# Fitting a nanobody to a helical face of a phosphohydrolase

A surface that mixes oily and charged groups poses a chemical problem: a binder must cover the nonpolar side chains without stranding their polar neighbours away from water. This helical site on a metal dependent phosphohydrolase from Clostridium set leucines and aromatic rings among lysines and amides.

Target sequence: MISPTITNQFNNNIEICKTLKILQTIKEKDINTYNHSVNVAKLTYDYCVYYDLDNKGNIFLSALLHDTGKIFIDPVILNKPGKLTNMEFSKIQQHPILGYEFLKQHNMGEYISQAALLHHICEDNKGGYPKFNIAKPDYIRLISICDSFEVMTCNNRLYQNRISTLKALEEIENNIGIQFNSRIANKFIDWIKDTQ

Starting nanobody sequence: QVQLQESGGGLVQAGGSLRLSCAASERIFRRNDMGWFRQAPGREREFLAQILPYYNLTYYAESVKDRTTISRDNAKNTVYLEMNNLNADDTGIYFCAAQEEIAAMEEDEVDYWGQGTQVTVSS

All structures and outcomes here were computed, not measured, and real binding may differ. Numbering runs sequentially along each chain, not by an antibody scheme.

The starting design, the first baseline, relied mainly on two binding loops. In CDR2, binder Y54, Y55, L57 and Y59 spanned the surface from target Y45 to N13. In CDR3, binder E101, I102 and A104 reached target K27, Y34, V38 and L20.

## Round 1: Positions 55 and 59

Changing Y to K at position 55 and Y to H at position 59 was predicted to be deleterious. Binder Y55 had rested against target Y45, K56 and G57, and binder Y59 against N13 and C17. The variant could not be placed reliably, so repulsion between the new lysine and target K56 was only a possible cause. The baseline stood.

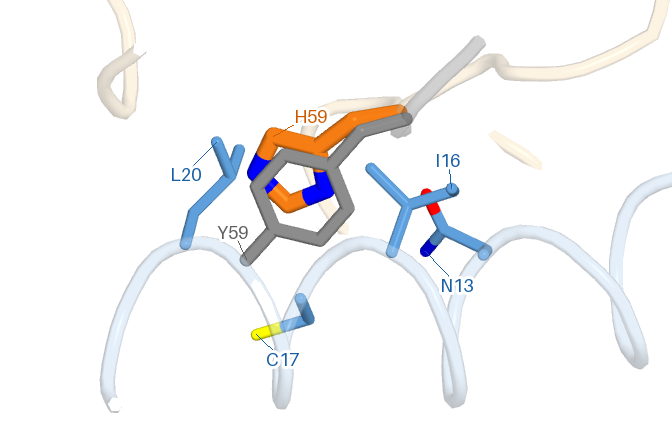
Y to H at position 59, with the old side chain gray, the new one orange, and target N13, I16, C17 and L20 blue. Each close-up shows one of several predicted models, with close polar atoms joined by dashes; some don't hold up in repeat predictions, and the text doesn't count them.

## Round 2: Positions 50 and 102

The pairing of Q to F at position 50 with I to Y at position 102 came out behind in the prediction and was dropped. Binder Q50, in CDR2, had grazed target L20, while binder I102 had touched V38 and hydrogen-bonded through its backbone to Y34. The rings may have been too bulky, though no dependable complex emerged to show this.

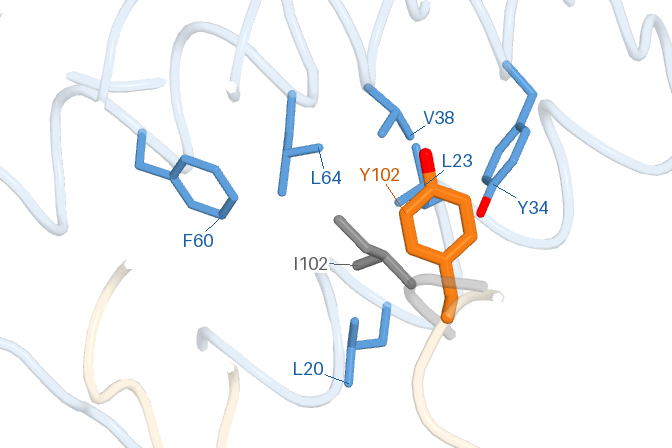
I to Y at position 102, overlaid on the baseline pose near target L23, Y34, V38 and L64.

## Round 3: Positions 101 and 102

Changing E to D at position 101 and I to D at position 102 was predicted to be deleterious, and neither was kept. Binder E101 had formed a salt bridge with target K27. The new geometry was uncertain, but putting a carboxylate beside nonpolar target V38 would plausibly cost hydration without supplying a compensating charge.

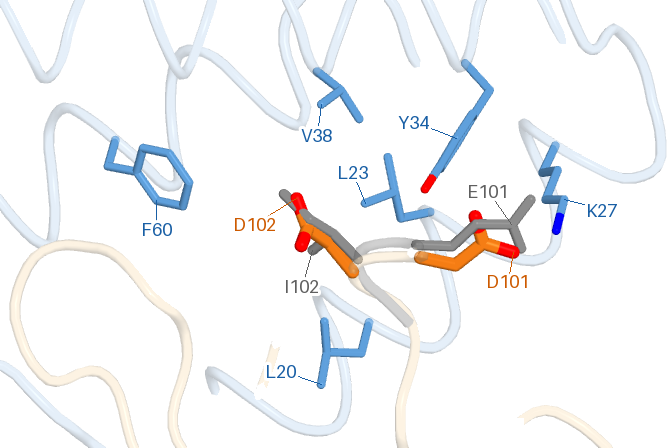
E to D at position 101 and I to D at position 102, overlaid on the baseline pose near target K27, Y34 and V38.

## Round 4: Positions 51 and 102

With I to L at position 51 and I to Y at position 102, the design fell behind in the prediction and was set aside. Binder I51 had made no consistent target contact, and the variant found no clear placement. Two setbacks sharing Y102 suggested a poor fit near target V38, although neither tested tyrosine alone.

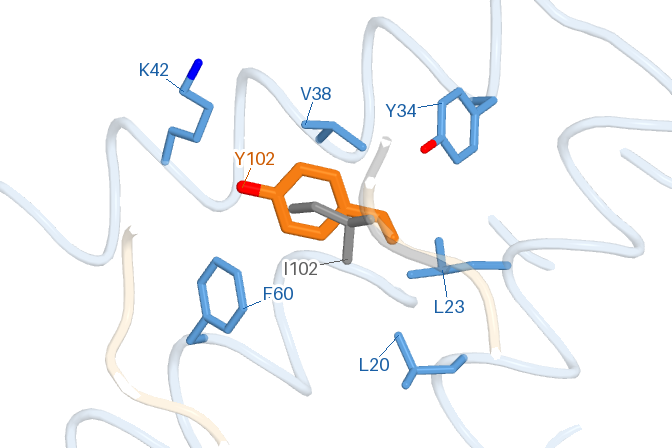
I to Y at position 102 among target L23, Y34, V38 and K42.

## Round 5: Positions 52 and 58

Together, L to I at position 52 and T to D at position 58 were predicted to be deleterious. Binder L52 had only brushed target F60, as binder T58 had N13 and I16. These marginal contacts did not explain the loss, and the variant's position was unresolved. The baseline remained.

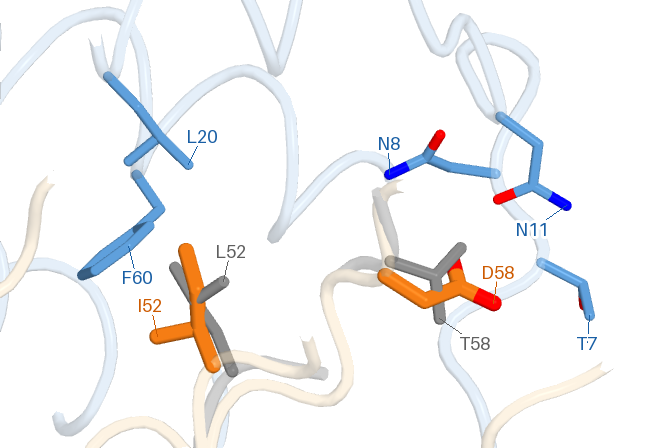
L to I at position 52 and T to D at position 58, with target T7, N8, N11, L20 and F60.

## Round 6: Positions 55 and 57

Changing Y to F at position 55 and L to V at position 57 came out behind in the prediction. The first removed a hydroxyl near target Y45, and the second shortened a side chain lying against target I16 and F60. Either trim could have loosened the fit, but there was no trustworthy pose to inspect. Both were discarded.

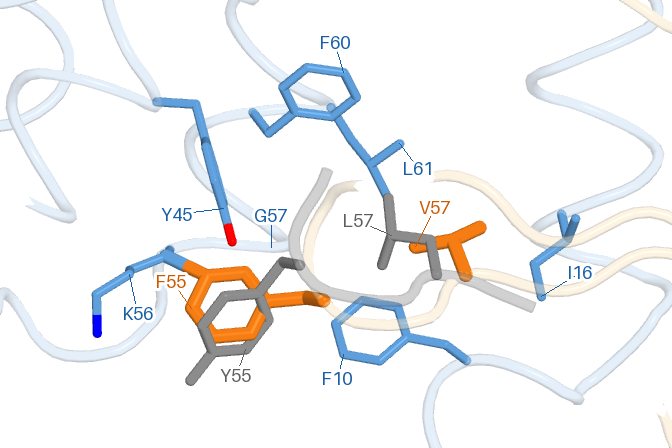
Y to F at position 55 and L to V at position 57 beside target I16, Y45, K56 and F60.

## Round 7: Positions 55 and 59

Changing Y to E at position 55 and Y to T at position 59 was predicted to be strongly beneficial. Binder E55 kept the tyrosine's packing partners and its backbone hydrogen bond to target Y45, while adding another hydrogen bond to Y45 and a salt bridge to K56. Binder T59 exchanged packing against target N13 and C17 for a hydrogen bond to N13 and contact with I16.

Better matched polar groups probably outweighed the lost aromatic surface and the loss of contact between binder A104 and target L20. The two changes could not be credited separately, and both entered the baseline.

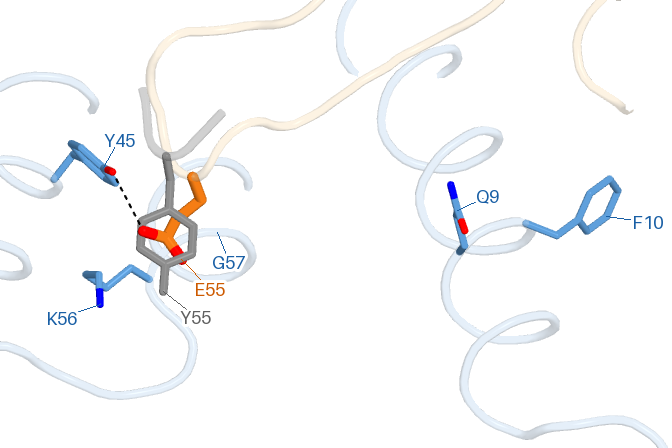
Y to E at position 55 beside target Y45, K56 and G57.

## Round 8: Positions 31 and 55

The combination of R to V at position 31 and E to L at position 55 came out far behind in the prediction and was not retained. Binder R31, in CDR1, had formed a salt bridge with target D46, as binder E55 had with K56. Hydrocarbon side chains can supply neither interaction, which may explain why no reliable complex was found.

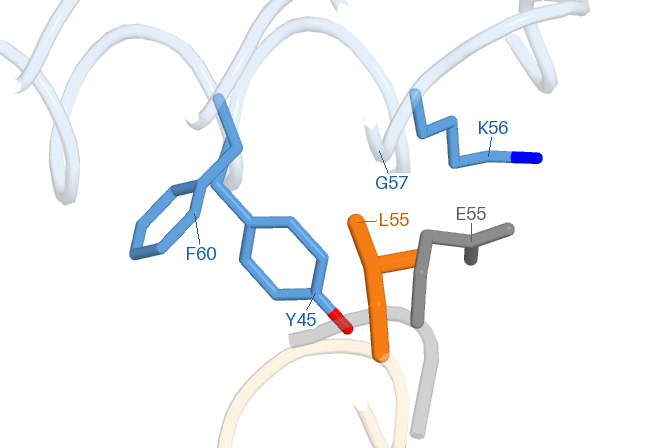
E to L at position 55 near target Y45, K56, G57 and F60.

## Round 9: Positions 55 and 57

Changing E to L at position 55 and L to V at position 57 was predicted to be strongly deleterious. In the baseline, which was kept, binder L57 lay against target I16, G57 and L61. The variant had no settled pose, perhaps because it lacked both the leucine's reach there and the carboxylate at 55.

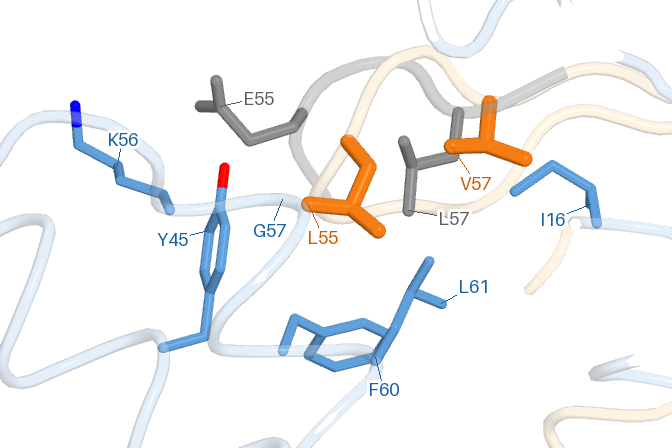
E to L at position 55 and L to V at position 57 near target I16, Y45, K56 and L61.

## Round 10: Positions 58 and 102

With T to R at position 58 and I to F at position 102, the design came out far behind in the prediction and was dropped. Binder T58 had been peripheral, whereas binder I102 had nestled among target L23, V38 and L64. A rigid ring might have crowded this aliphatic pocket, although the variant's placement was uncertain.

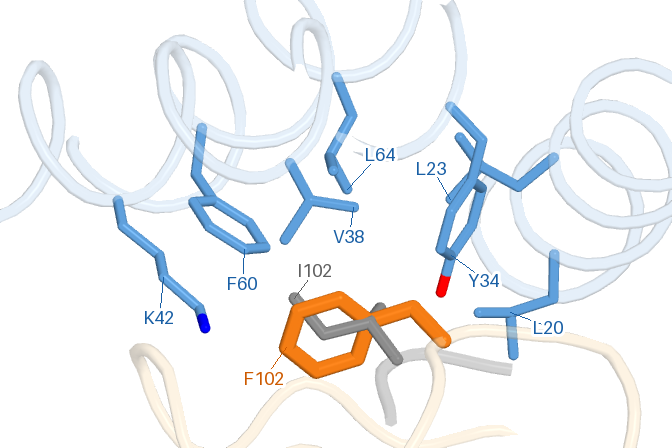
I to F at position 102 among target L23, Y34, V38 and L64.

## Round 11: Positions 58 and 102

Changing T to R at position 58 and I to L at position 102 was predicted to be neutral, so the baseline stayed. Binder R58 only skimmed the target. Binder L102 preserved the backbone hydrogen bond to target Y34 and the contacts with L23 and L64, trading V38 for F60.

This variant differed from the previous one only at 102, so leucine was clearly favored there over phenylalanine. Both are hydrophobic, which suggested that size and shape mattered.

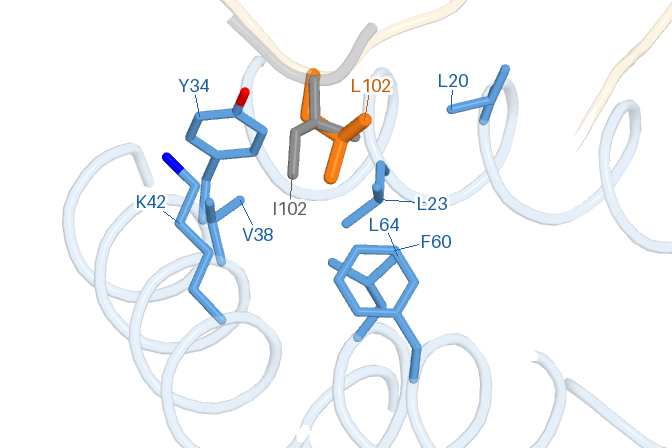
I to L at position 102 among target L23, V38, F60 and L64.

## Round 12: Positions 58 and 103

Together, T to V at position 58 and A to V at position 103 came out ahead in the prediction and joined the baseline. Binder V58 remained marginal. In CDR3, A103 had just reached target L20 and Q24, whereas V103 pressed against Q24 and Y34. Binder T59, E101 and A104 also gained packing with target C17, K27 and L20, respectively. Filling spare space at 103 was a plausible cause, though it was not tested alone.

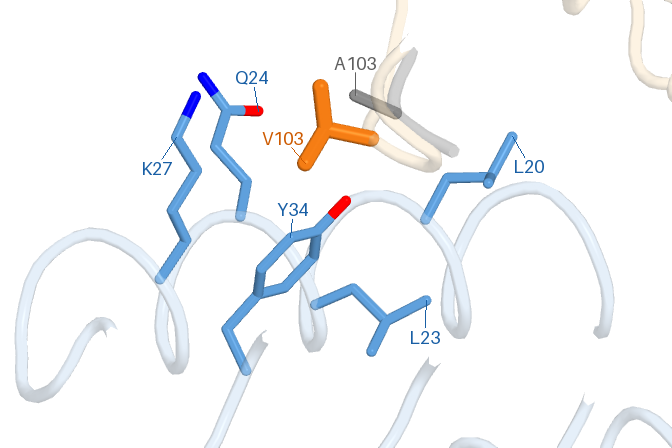
A to V at position 103 beside target L20, Q24 and Y34.

## Round 13: Positions 101 and 104

Changing E to D at position 101 and A to P at position 104 was predicted to be beneficial, and both were carried forward. Binder D101 retained the salt bridge to target K27 while its packing shifted to Y34. Where binder A104 had met only target L20, P104 also covered K21 and Q24. Proline may have both added surface and stiffened the loop. The accommodation of D101 also hinted that D102 had been the liability in round 3.

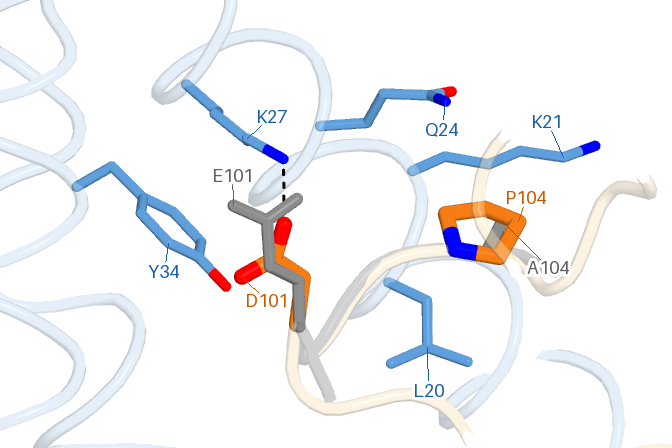
E to D at position 101 and A to P at position 104 with target L20, K21, Q24, K27 and Y34.

## Round 14: Positions 55 and 101

The pairing of E to P at position 55 with D to E at position 101 came out far behind in the prediction, leaving the baseline intact. Binder E101 still paired with target K27. Binder P55 touched target Y45 and F60, but lost the hydrogen bonds to Y45 and the packing against K56 and G57.

Binder Y54 also withdrew from target K42 and F60, and binder I102 from L64, although binder L52 and Y60 gained contacts. Proline, which lacks both a backbone NH and a carboxylate, was the likelier cause, since earlier baselines had carried E101.

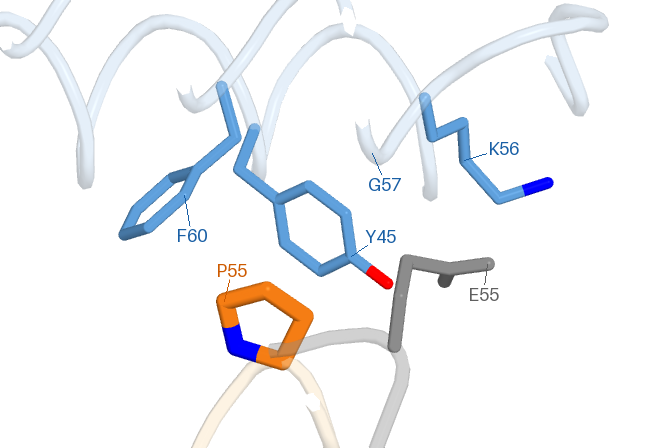
E to P at position 55 beside target Y45, K56, G57 and F60.

## Round 15: Positions 54 and 102

Changing Y to N at position 54 and I to V at position 102 was predicted to be strongly deleterious, and neither was adopted. Binder Y54 had lain across target K42, Y45 and F60, and binder I102 had reached L23, V38 and L64. Smaller side chains probably covered these patches less well, but no convincing pose was available to confirm it.

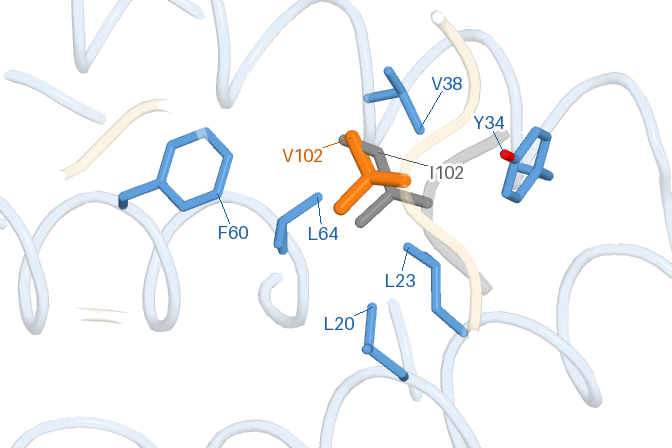
I to V at position 102 among target L23, Y34, V38 and L64.

## What the predictions favor

The best design came from round 13 and finished far ahead of the start, with a confidently predicted interface. It carried E55, V58, T59, D101, V103 and P104.

Final sequence: QVQLQESGGGLVQAGGSLRLSCAASERIFRRNDMGWFRQAPGREREFLAQILPYENLVTYAESVKDRTTISRDNAKNTVYLEMNNLNADDTGIYFCAAQEDIVPMEEDEVDYWGQGTQVTVSS

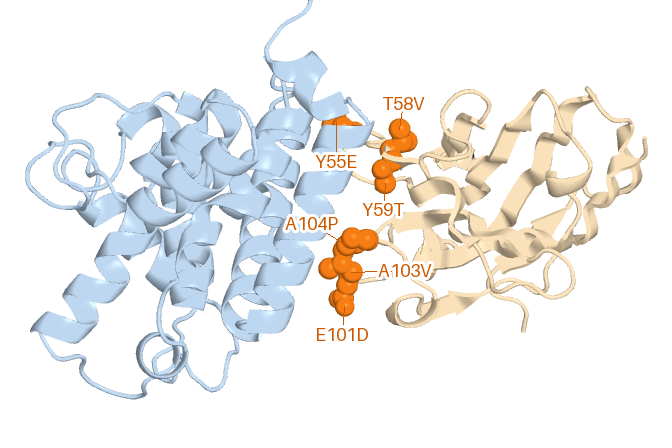
The final complex, with the target pale blue, the binder pale orange and side chains that differ from the start as orange spheres.

In CDR2, the predictions favored aromatic Y54 and aliphatic L57 around target F60, with polar side chains alongside: E55 hydrogen-bonded to target Y45, and T59 to N13. The salt bridge from E55 to target K56 did not persist in the final model. Position 58 was peripheral and accommodated several side chains.

In CDR3, they favored an acid at 101, joined by binder E109 in pairing with target K27, and isoleucine or leucine at 102 against target L23 and L64. Compact nonpolar residues at 103 and 104 covered target L20, K21 and Q24.

Because changes came in pairs, most cautions remained inferences. The predictions argued against aromatic or charged residues at 102, against lysine, leucine or proline at 55, and against shrinking the side chains at 54, 57 or 102.